# Side-chain recognition between a nanobody and a diguanylate cyclase

The target was a diguanylate cyclase from Desulfobacter hydrogenophilus, possibly a single domain of the protein.

Target sequence: MAAGYLPVTLFRHETAGYALHFLNLTKRYGEKVCVLMLDIDKFKDVNDTFGHDCGDAVLTQLCSLVSKKLRRVDVFGRWGGEEFIVICPGTSLENGVKVAESLRSKVEAHSFTPVPQVTVSLGVSAFHKNDHAYCDALKRADVALYESKRTGRNRVSSRCDEKKIN

Starting nanobody sequence: QVQLVESGGGLVQAGGSLRLSCTASGYTSGIYLMAWYRQAPGKERELVAAIDSDGYTIYADSVKGRFTISRDNTKNTVSLQMDSLKPEDTAVYYCNADRLNLRRPSITEFWGQGTQVTVSS

This is the structural model for those sequences.
Amino acid sequence: MAAGYLPVTLFRHETAGYALHFLNLTKRYGEKVCVLMLDIDKFKDVNDTFGHDCGDAVLTQLCSLVSKKLRRVDVFGRWGGEEFIVICPGTSLENGVKVAESLRSKVEAHSFTPVPQVTVSLGVSAFHKNDHAYCDALKRADVALYESKRTGRNRVSSRCDEKKIN
Amino acid sequence: QVQLVESGGGLVQAGGSLRLSCTASGYTSGIYLMAWYRQAPGKERELVAAIDSDGYTIYADSVKGRFTISRDNTKNTVSLQMDSLKPEDTAVYYCNADRLNLRRPSITEFWGQGTQVTVSS
Repeated sequence: MAAGYLPVTLFRHETAGYALHFLNLTKRYGEKVCVLMLDIDKFKDVNDTFGHDCGDAVLTQLCSLVSKKLRRVDVFGRWGGEEFIVICPGTSLENGVKVAESLRSKVEAHSFTPVPQVTVSLGVSAFHKNDHAYCDALKRADVALYESKRTGRNRVSSRCDEKKIN
Repeated sequence: QVQLVESGGGLVQAGGSLRLSCTASGYTSGIYLMAWYRQAPGKERELVAAIDSDGYTIYADSVKGRFTISRDNTKNTVSLQMDSLKPEDTAVYYCNADRLNLRRPSITEFWGQGTQVTVSS
């Protein structure tokens, strides 16, 4: 799973490889796989107010909280500086939203010493059999994450590919 | 480059059990997903079960509850325990593996030569 200085998280290129693997499971076997993108709300403010050592401690504590919630088969990777991706095989979009809300709530309730409260915004999507590339689901999750941030942060949004009804 | 060697096939009566084994050899770095497929005469090859290095398993509906896939990552060996065998399980069983390249994301697939399983009624 995780490599490098944050042993519970993967680097971006490793996460992309696993994303390709899970898309393959969806295409070959119809497996339900959800993707969560997670971003720390107002992380610059944490660094500006409490210093970068405290910001680093927030990152470490966040990774510990998320890792404890995940199964051995789940993938947890760092996608950007304060942006993370989670891939959950065997998980529908609906259940992925429940996982994301559980993570959001857990982070909200945690005391990040000395920072009194940190929150996260999340976007959720799922791999689809008709996706052309592994990044398609990630892009949908990113769009959903942007919606979470735009509408007030500290919340979960999802982007469903089920709009084929029309 | 990668060779997959199956063993454990044979003839068994309905209701019986067999255990198939497959070992990957050669350049096995990055072998991530290992699987069993089967092909009965006149039919298309179909997935039986798959398991990745992290232990995530997939089973065809027709074998759920009767077959168990397991894996030893240190020996690059995948096994299929087949219980409560039925005549419909008669087929050539093929080992399959995916190499996952993380640095330049790609999947390369490998196949074994197959082992015959025959279930007599």

With each chain numbered sequentially, not by an antibody scheme, the site lay mainly on the target's helical stretch from H13 to Y29. There, nonpolar surface at A16, G17, L20 and L25 was interspersed with aromatic Y18 and Y29 and polar H21, N24 and R28. Target residues E31, R72, V73, P89, G90 and Y134 bordered it.

The structures and effects on binding described here are a prediction model's presumably reasonable guesses, and none was measured. Each variant was made from, and compared with, the best design so far, called the incumbent.

1. The substitution S53Y replaced a CDR2 serine that had no persistent contact with the target. Predicted binding was improved, and the variant became the incumbent. The tyrosine found no steady partner either, so the contacts did not explain the gain.

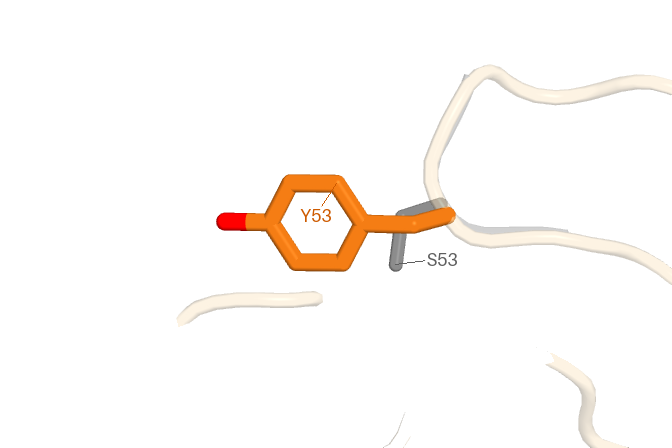
S53Y, with the old side chain gray and the new one orange; target residues, blue in close-ups, are too distant to appear here. Each close-up shows one of several predicted models, with close polar atoms joined by dashes; the text counts only contacts that most of the models share.

2. Y56R replaced a CDR2 tyrosine that lay against target L25, E31, V73, P89 and G90, hydrogen-bonding to E31 and the G90 backbone. The variant scored far below the incumbent. It could not be placed reliably, probably because a flexible cation could not reproduce the ring's packing and precisely held hydroxyl.

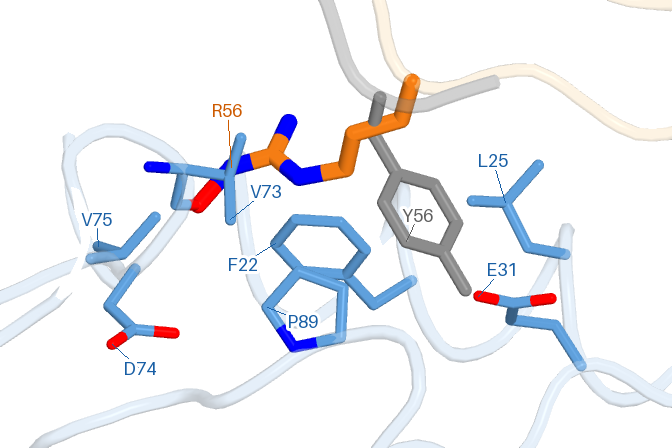
Y56R with target F22, L25, E31, V73, D74, V75 and P89.

3. I58N and I107H together changed a CDR2 isoleucine touching target L25, Y29 and E31 and a CDR3 isoleucine touching target L20 and N24. The modelled interaction got much weaker, and both were discarded. No dependable binding geometry emerged. Loss of nonpolar cover over the target leucines was a plausible cause, though the two effects could not be separated.

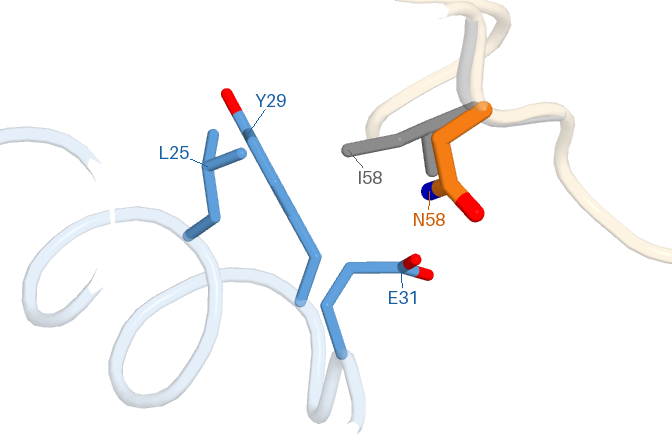
I58N, laid onto the earlier design's pose, with target L25, Y29 and E31.

4. G55V added a branched side chain to a CDR2 glycine that grazed target V73. Predicted binding was essentially unchanged, and glycine stayed. The valine only brushed target R72, apparently burying too little surface to matter.

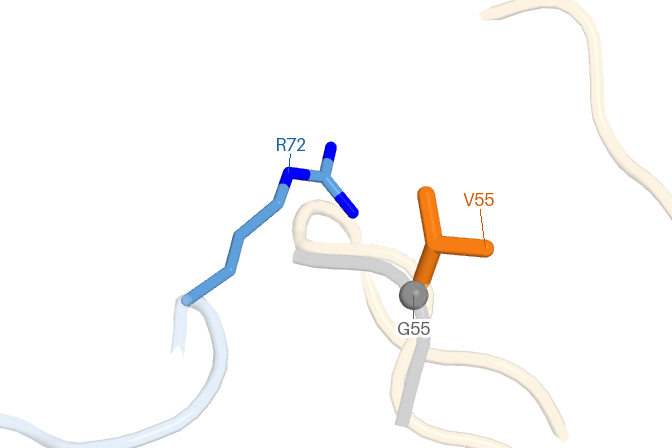
G55V beside target R72.

5. In CDR1, L33H replaced a leucine resting on target H21 and L25. This was predicted to impair binding severely and was not kept. The nanobody's placement became uncertain, which suggested that a flat, polar imidazole fitted poorly where an aliphatic group had met the helix.

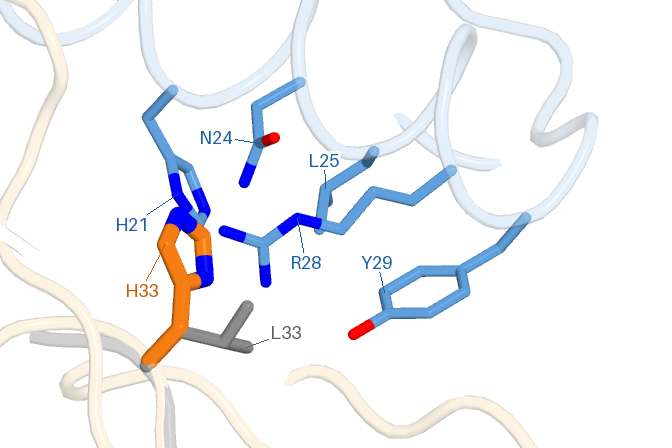
L33H, laid onto the earlier design's pose, with target H21, N24, L25, R28 and Y29.

6. D54A and P105L were introduced together. In the incumbent, the CDR2 aspartate lightly touched target Y18, R72 and V73, while the CDR3 proline packed against target A16, L20 and Y134. The variant scored above the incumbent, and both substitutions were carried forward. Binder A54 made a backbone hydrogen bond to target R72, and binder L105 met target H13, A16 and Y134. Elsewhere, binder Y37 and N96 gained hydrogen bonds to target R28. Shedding a poorly paired charge or extending the loop's nonpolar reach might have helped, but this variant could not distinguish them.

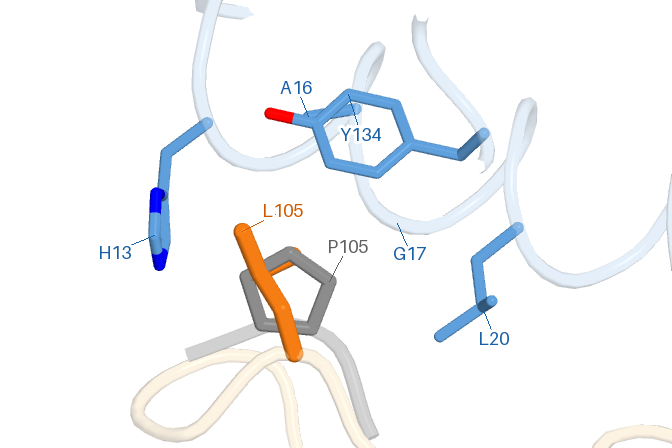
P105L with target H13, A16, G17, L20 and Y134.

7. L33M and A50W altered the CDR1 leucine, then touching target H21, L25 and Y29, and a CDR2 alanine that just reached target Y29. Predicted binding was greatly reduced, and the incumbent stood. The complex had no well-defined arrangement. The indole may have crowded the helix, or methionine may have lost leucine's close fit.

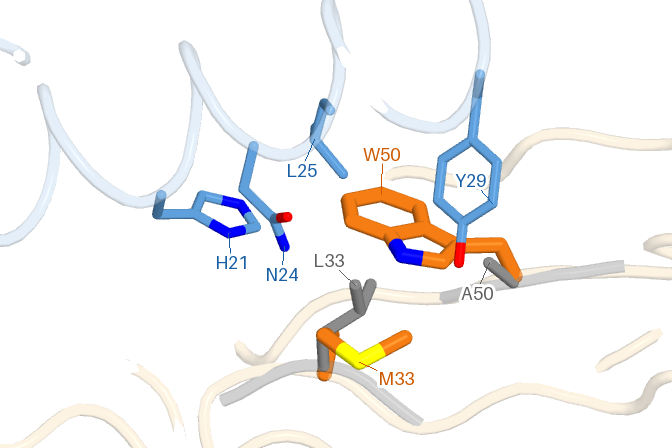
L33M and A50W, laid onto the earlier design's pose, with target H21, N24, L25 and Y29.

8. I107Q changed only the CDR3 isoleucine lying on target L20 and N24. The variant scored far below the incumbent and yielded no trustworthy pose. Although an amide could in principle pair with target N24, nonpolar packing against L20 seemed to matter more.

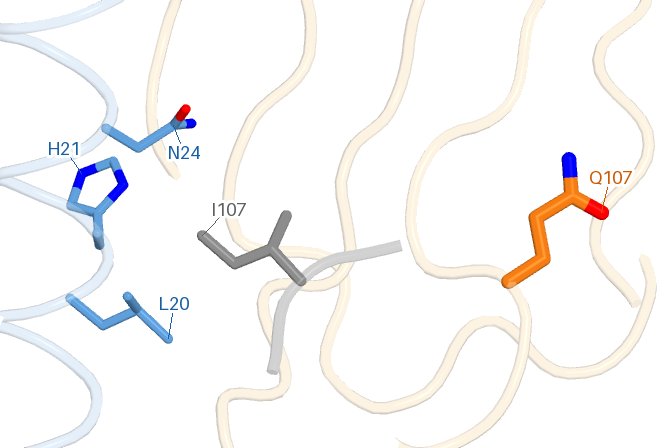
I107Q, laid onto the earlier design's pose, with target L20, H21 and N24.

9. D52L replaced a CDR2 aspartate that touched and hydrogen-bonded to target H21. The modelled interaction became much weaker, so aspartate was retained. Leucine contacted target H21, F22 and L25 without the hydrogen bond, while binder L33 and Y56 lost their packing on target L25. The new nonpolar contact apparently cost both a polar bond and the fit of neighboring side chains.

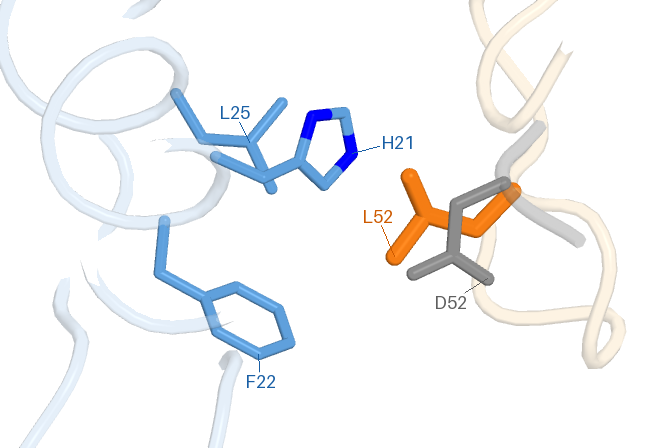
D52L with target H21, F22 and L25.

10. L100K exchanged a CDR3 leucine that, in this incumbent, only skimmed target G17, Y18 and L20. It was predicted to impair binding greatly and was dropped. Its contacts could not be assigned with confidence. Even a lightly touching residue can be partly shielded from water, which may have made an unpaired charge costly here.

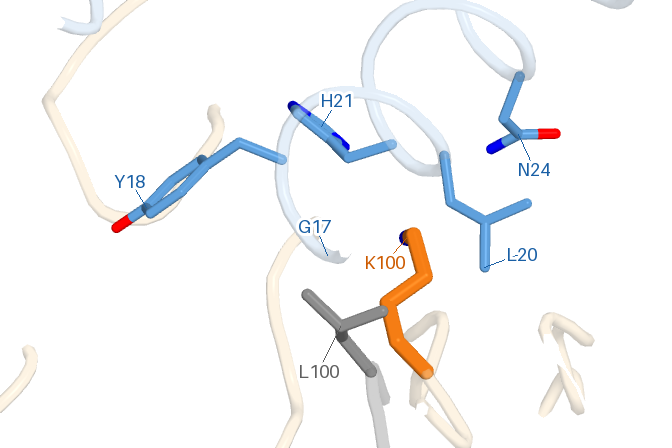
L100K with target G17, Y18, L20, H21 and N24.

11. Y56D replaced the CDR2 tyrosine that spanned target L25, V73 and P89 and bonded to E31 and G90. Predicted binding was sharply reduced, and tyrosine stayed. No reliable complex was obtained. Aspartate might have repelled target E31, but since arginine had also fared badly, loss of the phenolic ring was the likelier common cause.

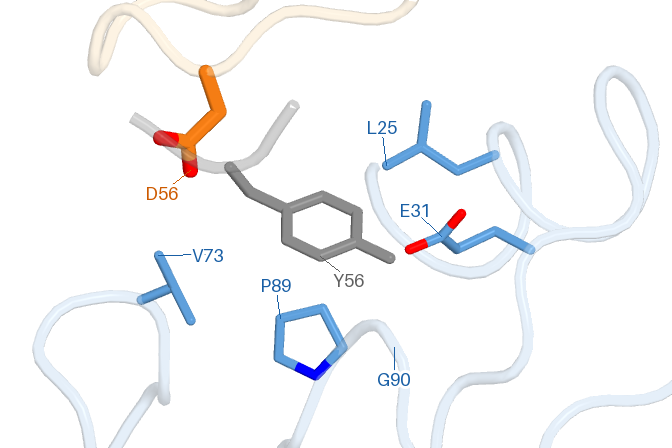
Y56D with target L25, E31, V73, P89 and G90.

12. D98E lengthened a CDR3 acid that hydrogen-bonded to target N24 and formed a salt bridge with target R28. The modelled interaction got stronger, making this variant the incumbent. Glutamate kept both interactions, while binder L100 gained packing on target H21 and binder N96 lost its bond to target R28. The extra methylene perhaps let the carboxylate hold its partners while the loop settled more comfortably.

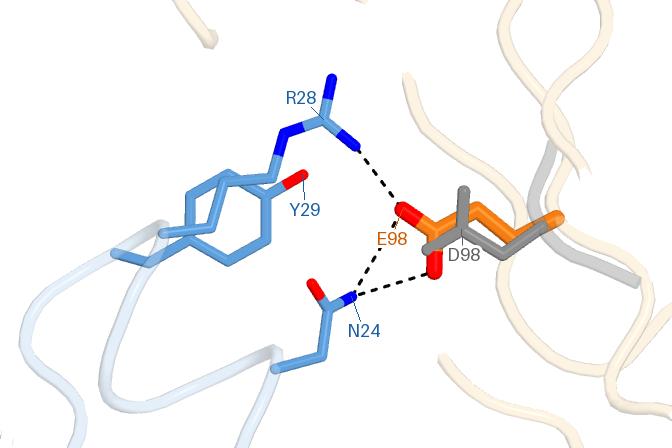
D98E with target N24, R28 and Y29.

13. D52Q and L102W changed the CDR2 aspartate bonded to target H21 and a CDR3 leucine lying on target G17. The pair scored far below the incumbent. Glutamine still hydrogen-bonded to target H21, and tryptophan covered target E14, G17 and Y18, but binder L100 lost its packing on target Y18 and H21. Either the missing charge or displacement by the bulky indole could have been responsible.

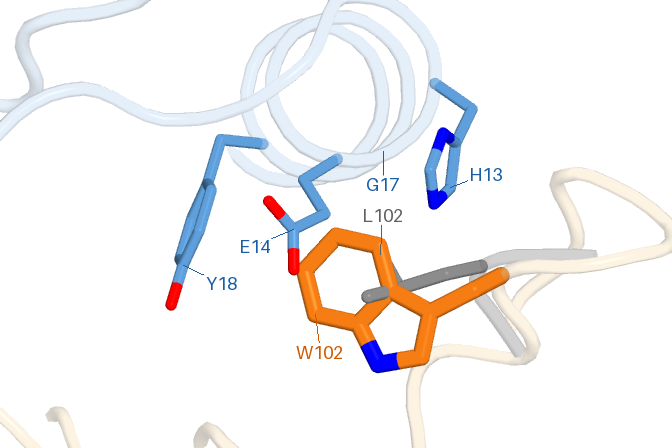
L102W with target H13, E14, G17 and Y18.

14. D52L was tried again, now alongside binder E98, replacing the aspartate bonded to target H21. Once more predicted binding was greatly reduced, and the substitution was rejected. Leucine lay against target F22 and L25; binder I107 gained contact with target H21, but binder L33 again lost target L25. The repetition supported a need for the aspartate's polar pairing.

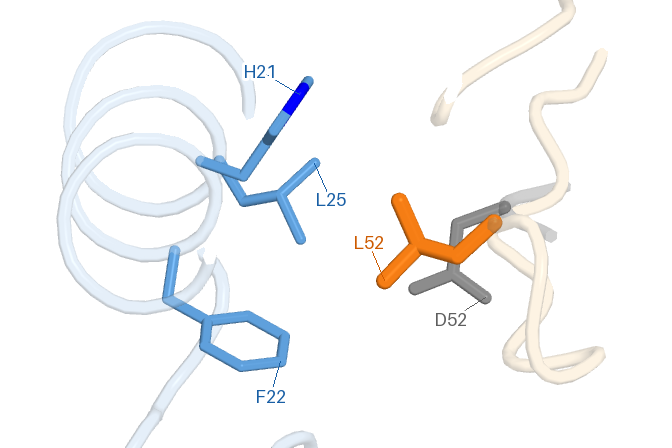
D52L in the later design, with target H21, F22 and L25.

15. L102F put an aromatic ring in place of the CDR3 leucine on target G17. The variant scored about level with the incumbent and was not adopted. Phenylalanine packed against target E14, G17 and Y18 and made a backbone hydrogen bond to target H13, whereas binder L100 lost target Y18. The gains and the loss may have cancelled.

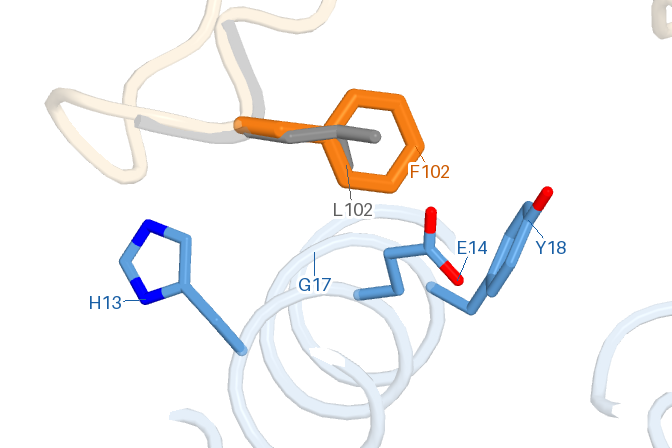
L102F with target H13, E14, G17 and Y18.

16. A54D restored the original CDR2 aspartate where alanine made only glancing contact with target R72 and V73. The modelled interaction got far weaker, so alanine remained. Aspartate touched the same residues just as lightly, leaving the loss unexplained by contacts. The reversal did indicate that alanine mattered in this background, without establishing what P105L had contributed.

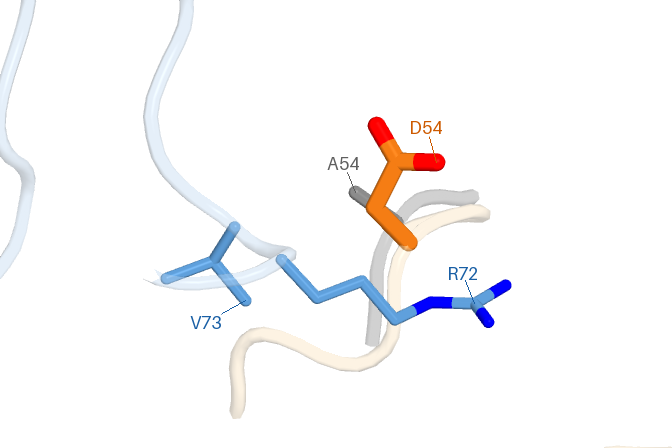
A54D with target R72 and V73.

17. I107N placed a short amide at the CDR3 position that packed against target L20 and N24. This was predicted to impair binding heavily, and isoleucine was kept. As with glutamine, no convincing pose was found, pointing to lost hydrophobic packing more than to side-chain length.

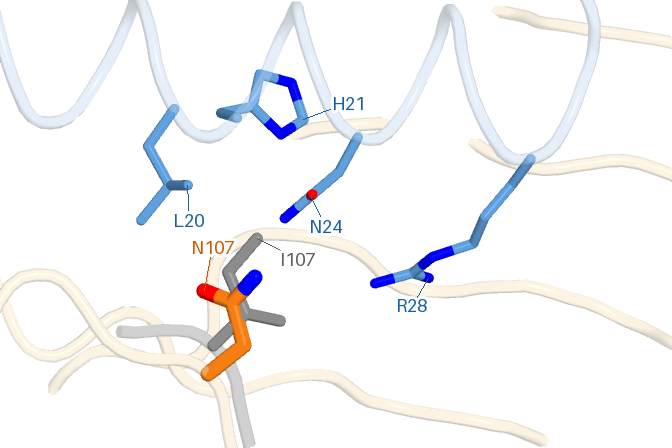
I107N with target L20, H21, N24 and R28.

18. S106I enlarged a CDR3 serine at the fringe of target L20. Predicted binding was about the same, and the incumbent was retained. Isoleucine still scarcely reached that leucine, and binder L100 lost its packing on target H21. The added nonpolar surface seemed to find little to cover.

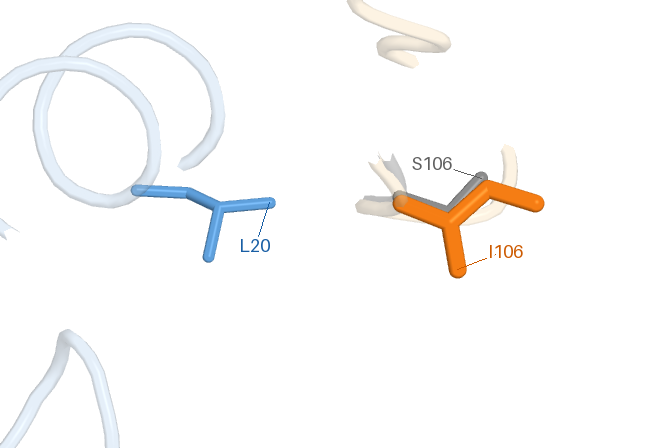
S106I beside target L20.

The best design was variant 12, carrying S53Y, D54A, D98E and P105L. It scored far above the starting nanobody, and its interface was predicted with confidence.

Final sequence: QVQLVESGGGLVQAGGSLRLSCTASGYTSGIYLMAWYRQAPGKERELVAAIDYAGYTIYADSVKGRFTISRDNTKNTVSLQMDSLKPEDTAVYYCNAERLNLRRLSITEFWGQGTQVTVSS

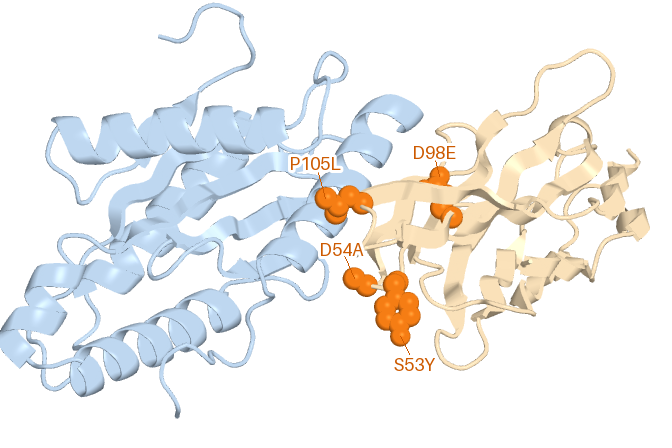
The final complex, with the target pale blue, the binder pale orange and side chains that differ from the start as orange spheres.

The predictions favored a binder that covered the target helix with aliphatic side chains: L33 on target H21 and L25, L100 on target G17, Y18 and H21, and I107 on target L20 and N24. Binder I58 and L105 extended this cover, though neither position was changed alone. Beside the helix, binder Y56 supplied both a ring for packing and hydrogen bonds to target E31 and G90.

The favored polar partners were aspartate at binder position 52 for target H21, and glutamate at 98 for target N24 and R28, with binder Y37 and E109 also engaging that arginine. Tyrosine was preferred to serine at binder position 53, and alanine to aspartate at 54, for reasons the contacts did not reveal.

The predictions argued against polar or charged replacements at binder positions 33, 100 and 107, against trading the ring at 56 for a charge, and against leucine at 52. Extra nonpolar bulk at 55, 102 or 106 brought no predicted gain, even where it added contacts.